# Engineering a nanobody against a cupin type-2 domain protein

The target, a cupin type-2 domain-containing protein: MVARSDDRGSDPDTGVCKVSTHTDLPGPMHKLSSEVDGDVPAGMSLSVYDMPGGDRPVVPVEISHWSLAPGADSGDDEHGVRELWLIAAGRGEMTCGGRRLEVAAGDVVSIEPSQPHRLVNSGNQPVEVFSVWWTG

The starting nanobody (VHH): QVQLQESGGGLVQAGGSLRLSCAASGTEDSLLSLGWYRQAPGKQREWVAGISSSGSAVYADFVKGRFTISRDNAKNTVFLQMNSLKPEDTAVYYCNRNGPGGLRGWYPWGKGTQVTVSS

Predicted complex (target, then binder):
């Protein structure tokens, strides 16, 4: 317990830690920035977080946050990564590989690679989802 | 401003081989998680294969054992080696992110590269 400190990203000259300067590196804790994807279905919003490490990732997953307004439909998606959907708010009906599942806040759903999947917000409140995904 | 450029397509007889390339530019991060998608006439675009920034490869069932995805990180390029090609592999092949939003085009779609497999 040496490199972490409550004074947020301070990397003072303690003689214990990595050689770095305050101006070159984020502190021990920081919020991740994100990029908005504007090419999504109507009533949907999607942001993908910039994960630390760049071309040498130290976090083995990627994360996005997305939402659907009442009545909105995410449309189909399909990819080779493994994905979890963490339902943060609202409810909806998910389809994946031809199967249906109702989801609500607090649910965590696992999506197998290559399976077509989509979510429809059948409720009257926004649905908020965090996606966590990786190759494997 | 990531830009993706596909190349390497062509006309080949069934049983033949082709090697596709996807060159990425405009990236601060040289190691993108990229995948190949394809779209045949009258069909929806579908995922084919993907490769993580660390080099882990995954494949759709319909190409498993015939296609191999690989990457050259120094050239920021991803390849798809297609062997034992069948007429049903005929499509325009595109690359994009191997992940959520990839099918919709997380990065601007390139022009793709046409693969035509004659019987």
């Amino acid at each position: 317990m040496v490199a972490r400190s409550d004074d947020r990203g301070s990397d003072p000259d303690t003689g214990v830690c990595k050689v770095s300067t305050h101006t070159d590196l984020p502190g021990p804790m920081h919020k991740l920035s994100s990029e908005v994807d504007g090419d999504v279905p109507a009533g949907m919003s999607l942001s993908v977080y910039d994960m630390p490490g760049g071309d040498r990732p130290v976090v083995p997953v990627e994360i996005s946050h997305w939402s659907l307004a009442p009545g909105a439909d995410s449309g189909d998606d399909e990819h080779g990564v493994r994905e979890l959907w963490l339902i943060a708010a609202g409810r909806g009906e998910m389809t994946c590989g031809g199967r249906r599942l109702e989801v609500a806040a607090g649910d965590v759903v696992s999506i197998e690679p290559s399976q077509p999947h989509r979510l429809v917000n059948s409720g009257n409140q926004p649905v908020e989802v965090f996606s966590v995904w990786w190759t494997g | 401003q990531v830009q993706l450029q596909e190349s390497g397509g062509g006309l080949v007889q069934a049983g033949g081989s082709l090697r596709l390339s996807c060159a990425a530019s405009g990236t601060e991060d040289s190691l993108l998680s990229l995948g190949w998608y394809r779209q045949a006439p009258g069909k929806q675009r579908e995922w084919v294969a993907g490769i993580s920034s660390s080099g882990s490869a995954v494949y759709a069932d319909f190409v498993k054992g015939r296609f191999t995805i690989s990457r050259d990180n120094a050239k920021n390029t991803v390849f798809l080696q297609m062997n034992s090609l069948k007429p049903e592999d005929t499509a325009v092949y595109y690359c994009n992110r191997n992940g959520p939003g990839g099918l919709r085009g997380w990065y601007p779609w390139g022009k793709g590269t046409q693969v035509t497999v004659s019987s």

Residues are numbered sequentially along each chain, without an antibody numbering scheme. All structures and binding outcomes here come from computation, and none has been measured in an experiment.

The site combines an acidic target loop, running through D77, E78, H79 and G80, with strands bearing L46, V48 and W133. The nanobody lays framework residue W47 against the loop, reaches both loop and strands with CDR3, and touches target D55 and T135 with CDR1 and CDR2, respectively. Each round mutates the reference, meaning the best design so far, and is compared with it.

## Round 1: N98D

Binder N98, in CDR3, hydrogen-bonds to the backbone of target G80. With aspartate here, predicted binding is stronger, and the mutant becomes the reference.

D98 keeps the bond, and its charged carboxylate may be a better acceptor for a backbone NH. The pose also shifts: binder R97 gains a salt bridge to target E62 and binder P100 meets target V81, while binder W47 loses its backbone bond to target E78.

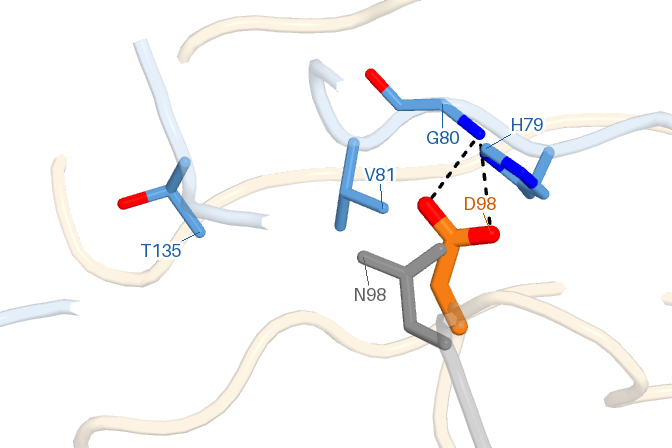
N98D beside target H79, G80 and V81, with the old side chain gray, the new one orange and target residues blue. Dashes in these pictures mark polar contacts in a single prediction; only those that persist from model to model count as bonds in the text.

## Round 2: G99P

The next CDR3 residue, G99, only grazes target H79 and V81. Proline makes predicted binding much weaker, leaving no reliable pose, and is discarded. Its ring restricts the backbone and removes an NH, which this part of CDR3 may not tolerate.

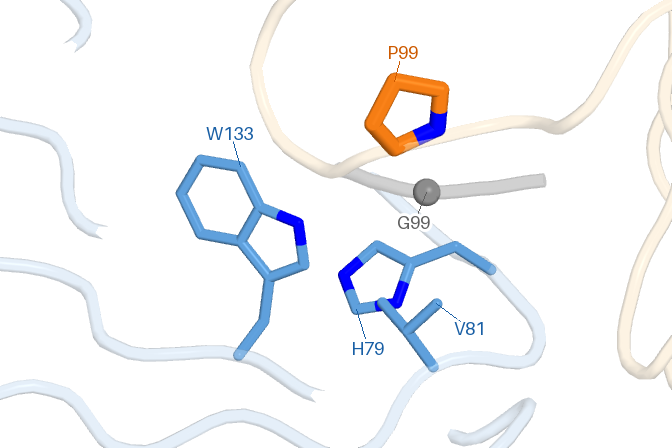
G99P near target H79, V81 and W133.

## Round 3: P100T

Binder P100 nestles among target H79, V81, E83 and W133. Computed binding drops sharply with threonine, and the model cannot place the nanobody with confidence. Proline stays. Its ring probably both fits against the target's aromatic side chains and stiffens CDR3.

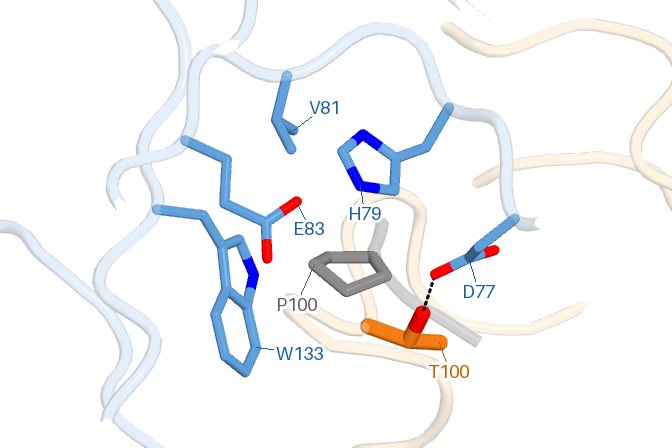
P100T among target H79, V81, E83 and W133.

## Round 4: Y59A, R97E, P100A and G101L

In CDR2, Y59 brushes target S114. In CDR3, R97 pairs with target E62, P100 fills the spot just described, and the G101 backbone bonds to target D77. Together, the mutations make predicted binding weaker, and none is kept.

In a shifted pose, binder A59 still brushes S114, and L101 keeps the D77 bond while reaching target L46. However, binder E97 has no steady partner, as expected when two acids replace a salt bridge, and A100 retains only W133. Either loss could explain the decline.

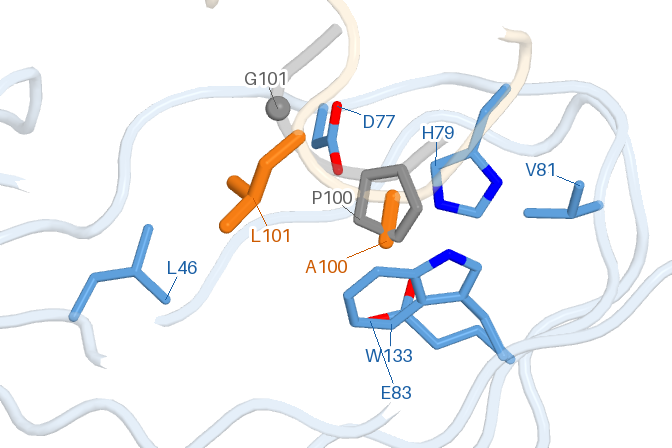
P100A and G101L with target L46, D77, H79 and W133.

## Round 5: D98I

Isoleucine replaces the binder aspartate that bonds to the backbone of target G80. Computed binding goes down, so D98 remains.

I98 rests against target V81 but has no polar group to make the bond. The pose moves, and binder W47 loses target E78, H79 and S114. New hydrogen bonds from binder S33 to target E62 and binder S56 to target T135 apparently fail to compensate.

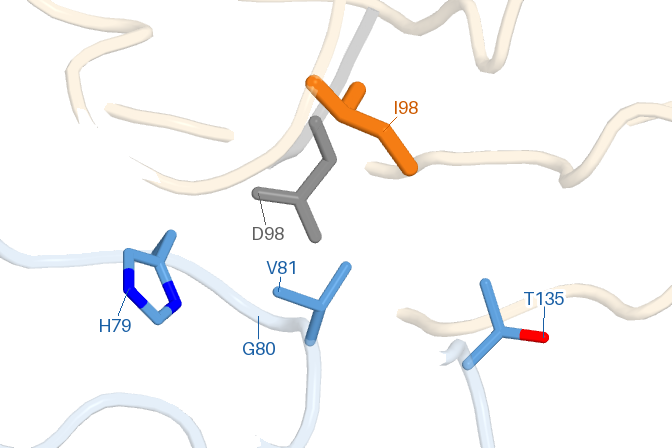
D98I beside target H79, G80 and V81.

## Round 6: G99R, P100F, G101A and R104L

These CDR3 mutations replace G99, near target H79 and V81; P100, against target H79 and W133; G101, bonded to target D77; and R104, which forms a salt bridge with target D37 and touches D39. Predicted binding is far weaker, with no dependable pose, and the set is dropped. Added bulk at 99 and 100 may crowd the interface, though no single mutation can be blamed.

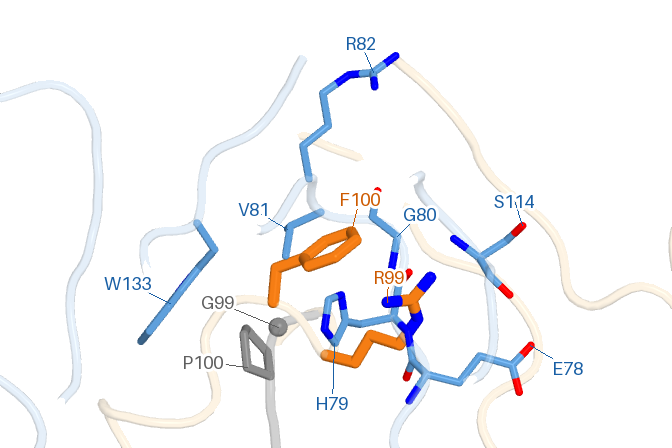
P100F and G99R, overlaid on the reference pose, near target H79, V81 and W133.

## Round 7: D98Y

Tyrosine takes the place of binder D98, the partner of target G80. Computed binding falls steeply, no convincing complex forms, and the reference stands. Tyrosine can hydrogen-bond, but its hydroxyl sits beyond a large ring, probably too far out to substitute for aspartate.

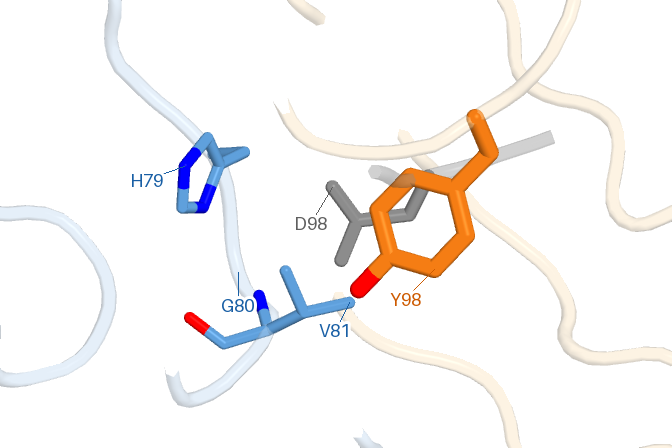
D98Y beside target H79, G80 and V81.

## Round 8: S52T, V58L, G99I and R104F

In CDR2, S52 touches target T135 and V58 lies against target G80, P113 and S114. In CDR3, G99 skims target H79 and V81, while R104 pairs with target D37. The combination gives much weaker predicted binding and is rejected. Three of the side chains grow, so crowding is plausible, but without a trustworthy pose the cause stays open.

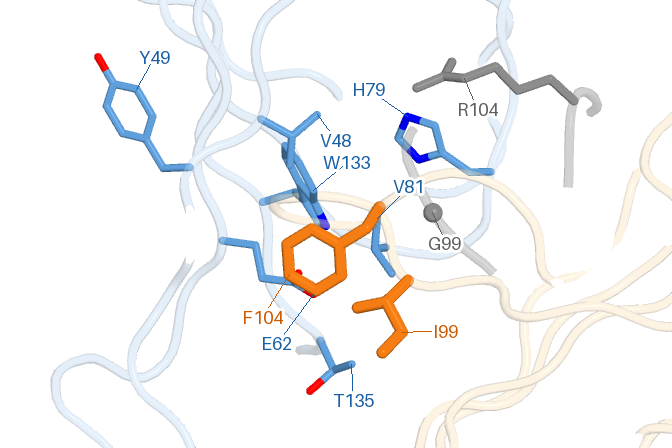
R104F and G99I, overlaid on the reference pose, with target V48, H79, V81 and W133.

## Round 9: R104F

Here binder R104, which contacts target D37 and D39, is mutated alone. Predicted binding is essentially unchanged, and the reference keeps its arginine.

F104 leans on target P41 instead. Either the salt bridge contributes little or the ring-on-proline contact makes up for it. R104F alone therefore does not explain round 8.

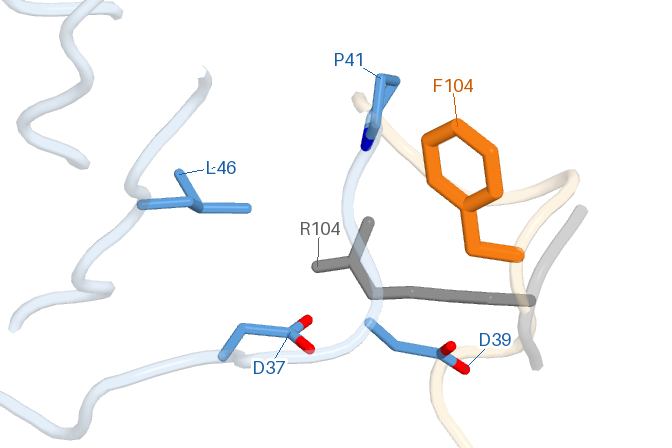
R104F near target D37, D39 and P41.

## Round 10: P100K

Lysine replaces binder P100, whose neighbours are target H79, V81, E83 and W133. Computed binding goes far down and the pose becomes uncertain, so proline is retained. Although E83 offers an opposite charge, a long, flexible side chain seems a poor replacement for the compact ring.

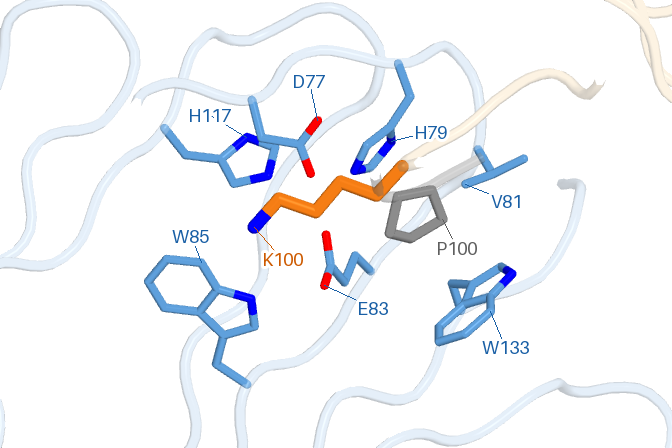
P100K, overlaid on the reference pose, among target H79, E83 and W133.

## Round 11: V58S, G99Y, P100T and R104F

Binder V58 contacts target G80, P113 and S114. Binder G99 and P100 adjoin target H79 and V81, and binder R104 pairs with target D37. Predicted binding is much weaker, no pose is credible, and the mutations are set aside. P100T did this alone in round 3, so little can be learned about the others.

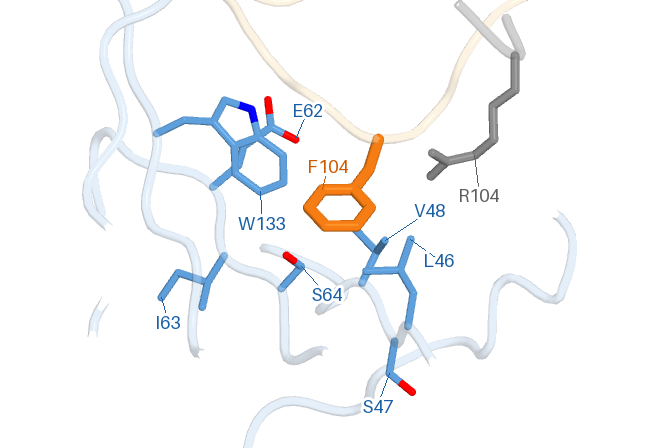
R104F, overlaid on the reference pose, near target L46, V48 and W133.

## Round 12: R97K, D98F, G99L and R104K

Binder R97 and R104, paired with target E62 and D37, become lysines. Binder D98, bonded to target G80, and G99, beside target H79 and V81, become hydrophobic. Computed binding plunges, with no reliable pose, and the reference holds. The lysines preserve charge, whereas D98F resembles the damaging D98Y, making it a likely but unproven cause.

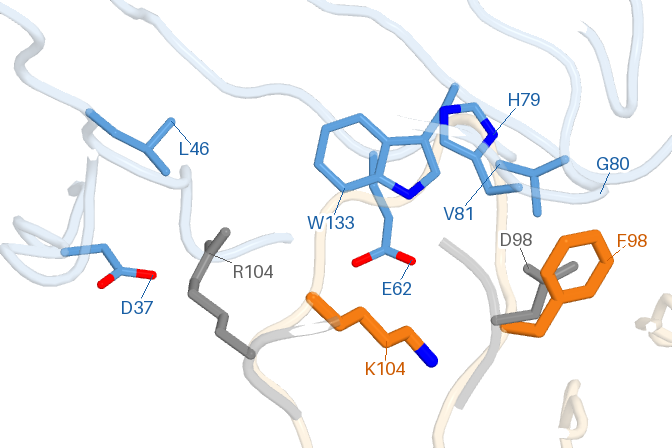
R104K and D98F, overlaid on the reference pose, with target D37, H79, G80 and V81.

## Round 13: S33A

Binder S33, in CDR1, makes only glancing contact with target V81 and T135. Computed binding goes up with alanine, and S33A joins the reference.

A33 touches the same residues just as lightly, while binder D98 now rests against target H79. Removing a hydroxyl from beside a valine may be favorable, but the contacts offer little explanation.

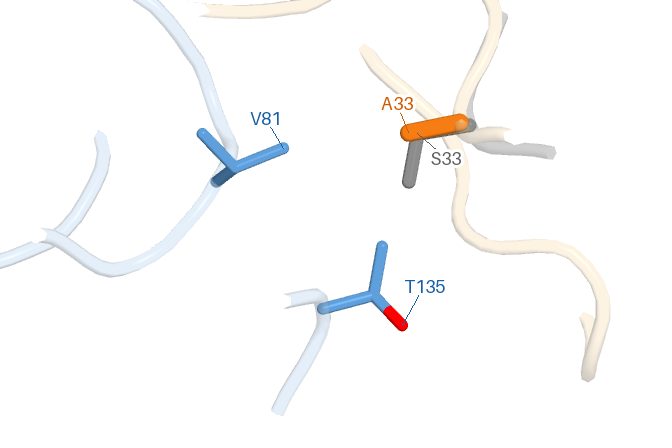
S33A near target V81 and T135.

## Round 14: G99F

Phenylalanine replaces binder G99, at the fringe of target H79 and V81. Predicted binding is weaker, and the mutation is not adopted.

The ring adds no real contact of its own. Elsewhere, binder S53 gains a backbone bond to target T135, but binder W106 loses target W133. The extra bulk may disturb CDR3 without giving anything back.

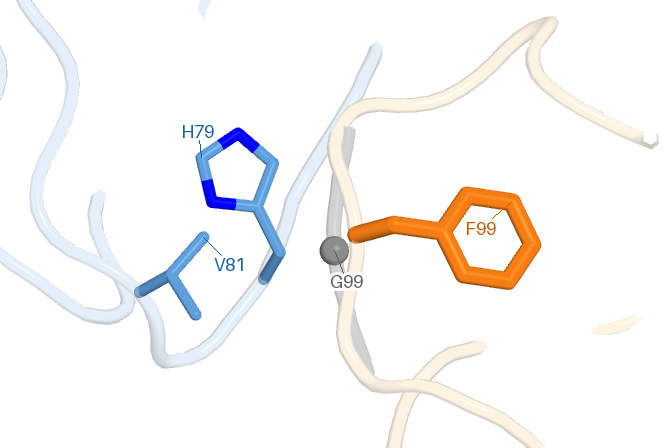
G99F near target H79 and V81.

## Round 15: D98A

Binder D98, now touching target H79 as well as bonding to G80, is trimmed to alanine. Computed binding drops heavily, the model finds no settled pose, and aspartate stays. Since small and large replacements both do harm, the likely requirement is a short side chain able to hydrogen-bond.

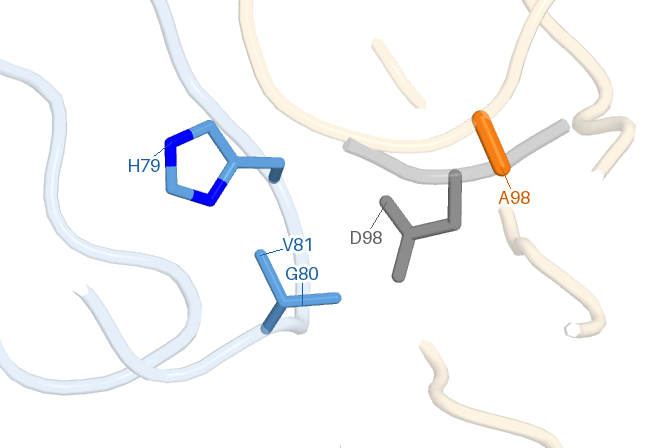
D98A beside target H79, G80 and V81.

## Round 16: D29I

Binder D29, in CDR1, has no lasting contact with the target. Isoleucine makes predicted binding stronger and is carried forward.

I29 makes no steady contact either. Binder A33 settles against target T135, and binder S52 moves from T135 to bond with the backbone of target G136. The effect is presumably indirect, perhaps through the shape of CDR1 or the removal of negative charge facing an acidic target.

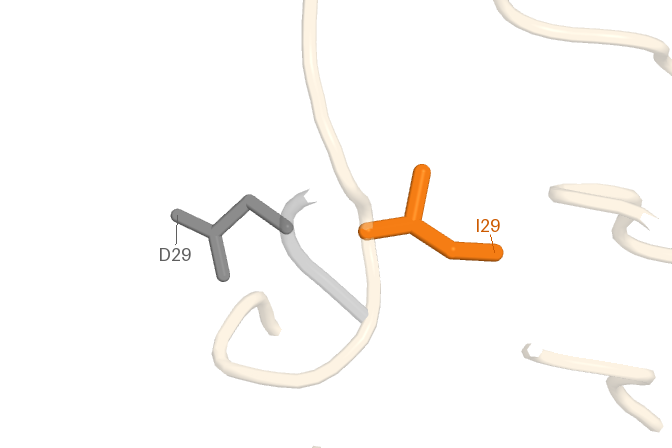
D29I, with no target residue close enough to draw.

## Round 17: L31F, G99S, G101R and W106L

In CDR1, the L31 backbone bonds to target T135. In CDR3, G99 grazes target D77, H79 and V81, the G101 backbone bonds to D77, and W106 covers target V48 and W133. Computed binding goes up, and all four mutations enter the reference.

The pose shifts. Binder F31 keeps its bond and meets target R56 and P57, good partners for an aromatic ring. Binder R101 keeps the D77 bond, lies along target L46 and donates hydrogen bonds to the backbone of target S74 and D76, in a loop whose acidity should suit arginine. Binder L106 contacts target E35, D37 and V48, binder L103 moves onto V48 and W133, and S99 touches the target only lightly. The new contacts of F31 and R101 are plausible contributors, but no mutation is tested alone.

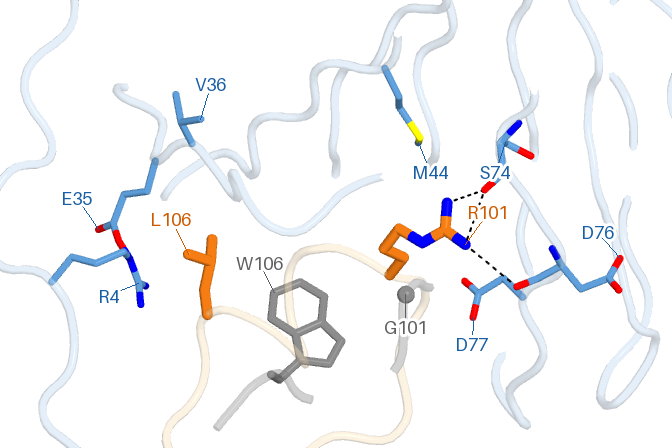
G101R and W106L with target E35, S74, D76 and D77.

## Round 18: L106P

Binder L106 rests on target E35, D37 and V48. With proline, predicted binding is much weaker, so leucine is kept.

P106 has no steady target contact, and binder R101 loses target L46 while settling against D77. Proline probably lacks the reach of leucine and may also bend CDR3 out of shape.

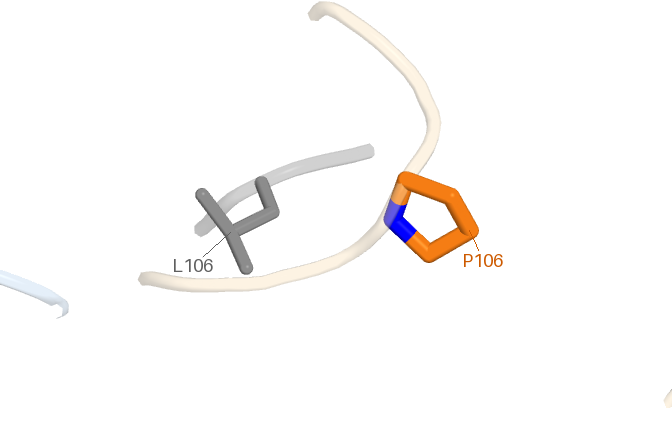
L106P, with the earlier binder overlaid on the new pose and no target residue close enough to draw.

## The final design

The best design is that of round 17, carrying D29I, L31F, S33A, N98D, G99S, G101R and W106L. Its modelled interface is confident, and its predicted binding is far stronger than that of the starting nanobody.

Its sequence: QVQLQESGGGLVQAGGSLRLSCAASGTEISFLALGWYRQAPGKQREWVAGISSSGSAVYADFVKGRFTISRDNAKNTVFLQMNSLKPEDTAVYYCNRDSPRGLRGLYPWGKGTQVTVSS

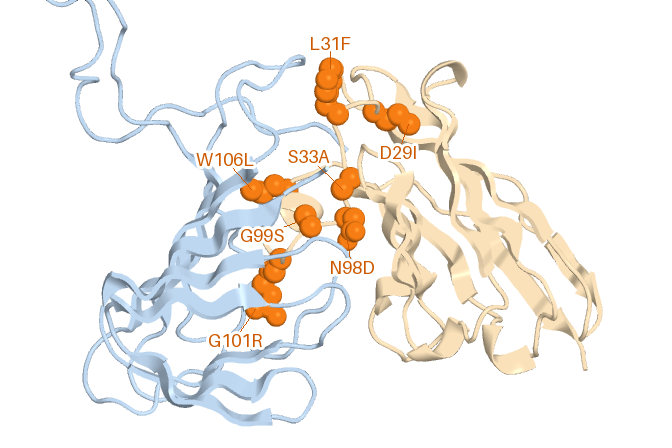
The final complex, with the target pale blue, the binder pale orange and side chains that differ from the start as orange spheres.

## What this target wants from a binder

The predictions favor a CDR3 fitted closely to the target's loop around H79 and G80. Binder position 98 needs a short hydrogen-bond acceptor, preferably aspartate, and position 100 prefers proline against target H79, E83 and W133. Between them, position 99 is best kept small, as glycine or serine.

Around this core, binder R97 pairs with target E62, R101 engages the acidic loop, L103 and L106 cover the strand surface at target V48, and F31 meets target R56 and P57. Binder W47 and V58 rest on target G80 and S114. Support for these side chains comes mostly from modelled contacts and combined mutations. Single mutations favor alanine at binder position 33 and isoleucine at 29, while 104 accepted either arginine or phenylalanine when tested.

The predictions argue against nonpolar or aromatic residues at 98, bulk or proline at 99, threonine or lysine at 100, proline at 106 and, less certainly, an acid at 97.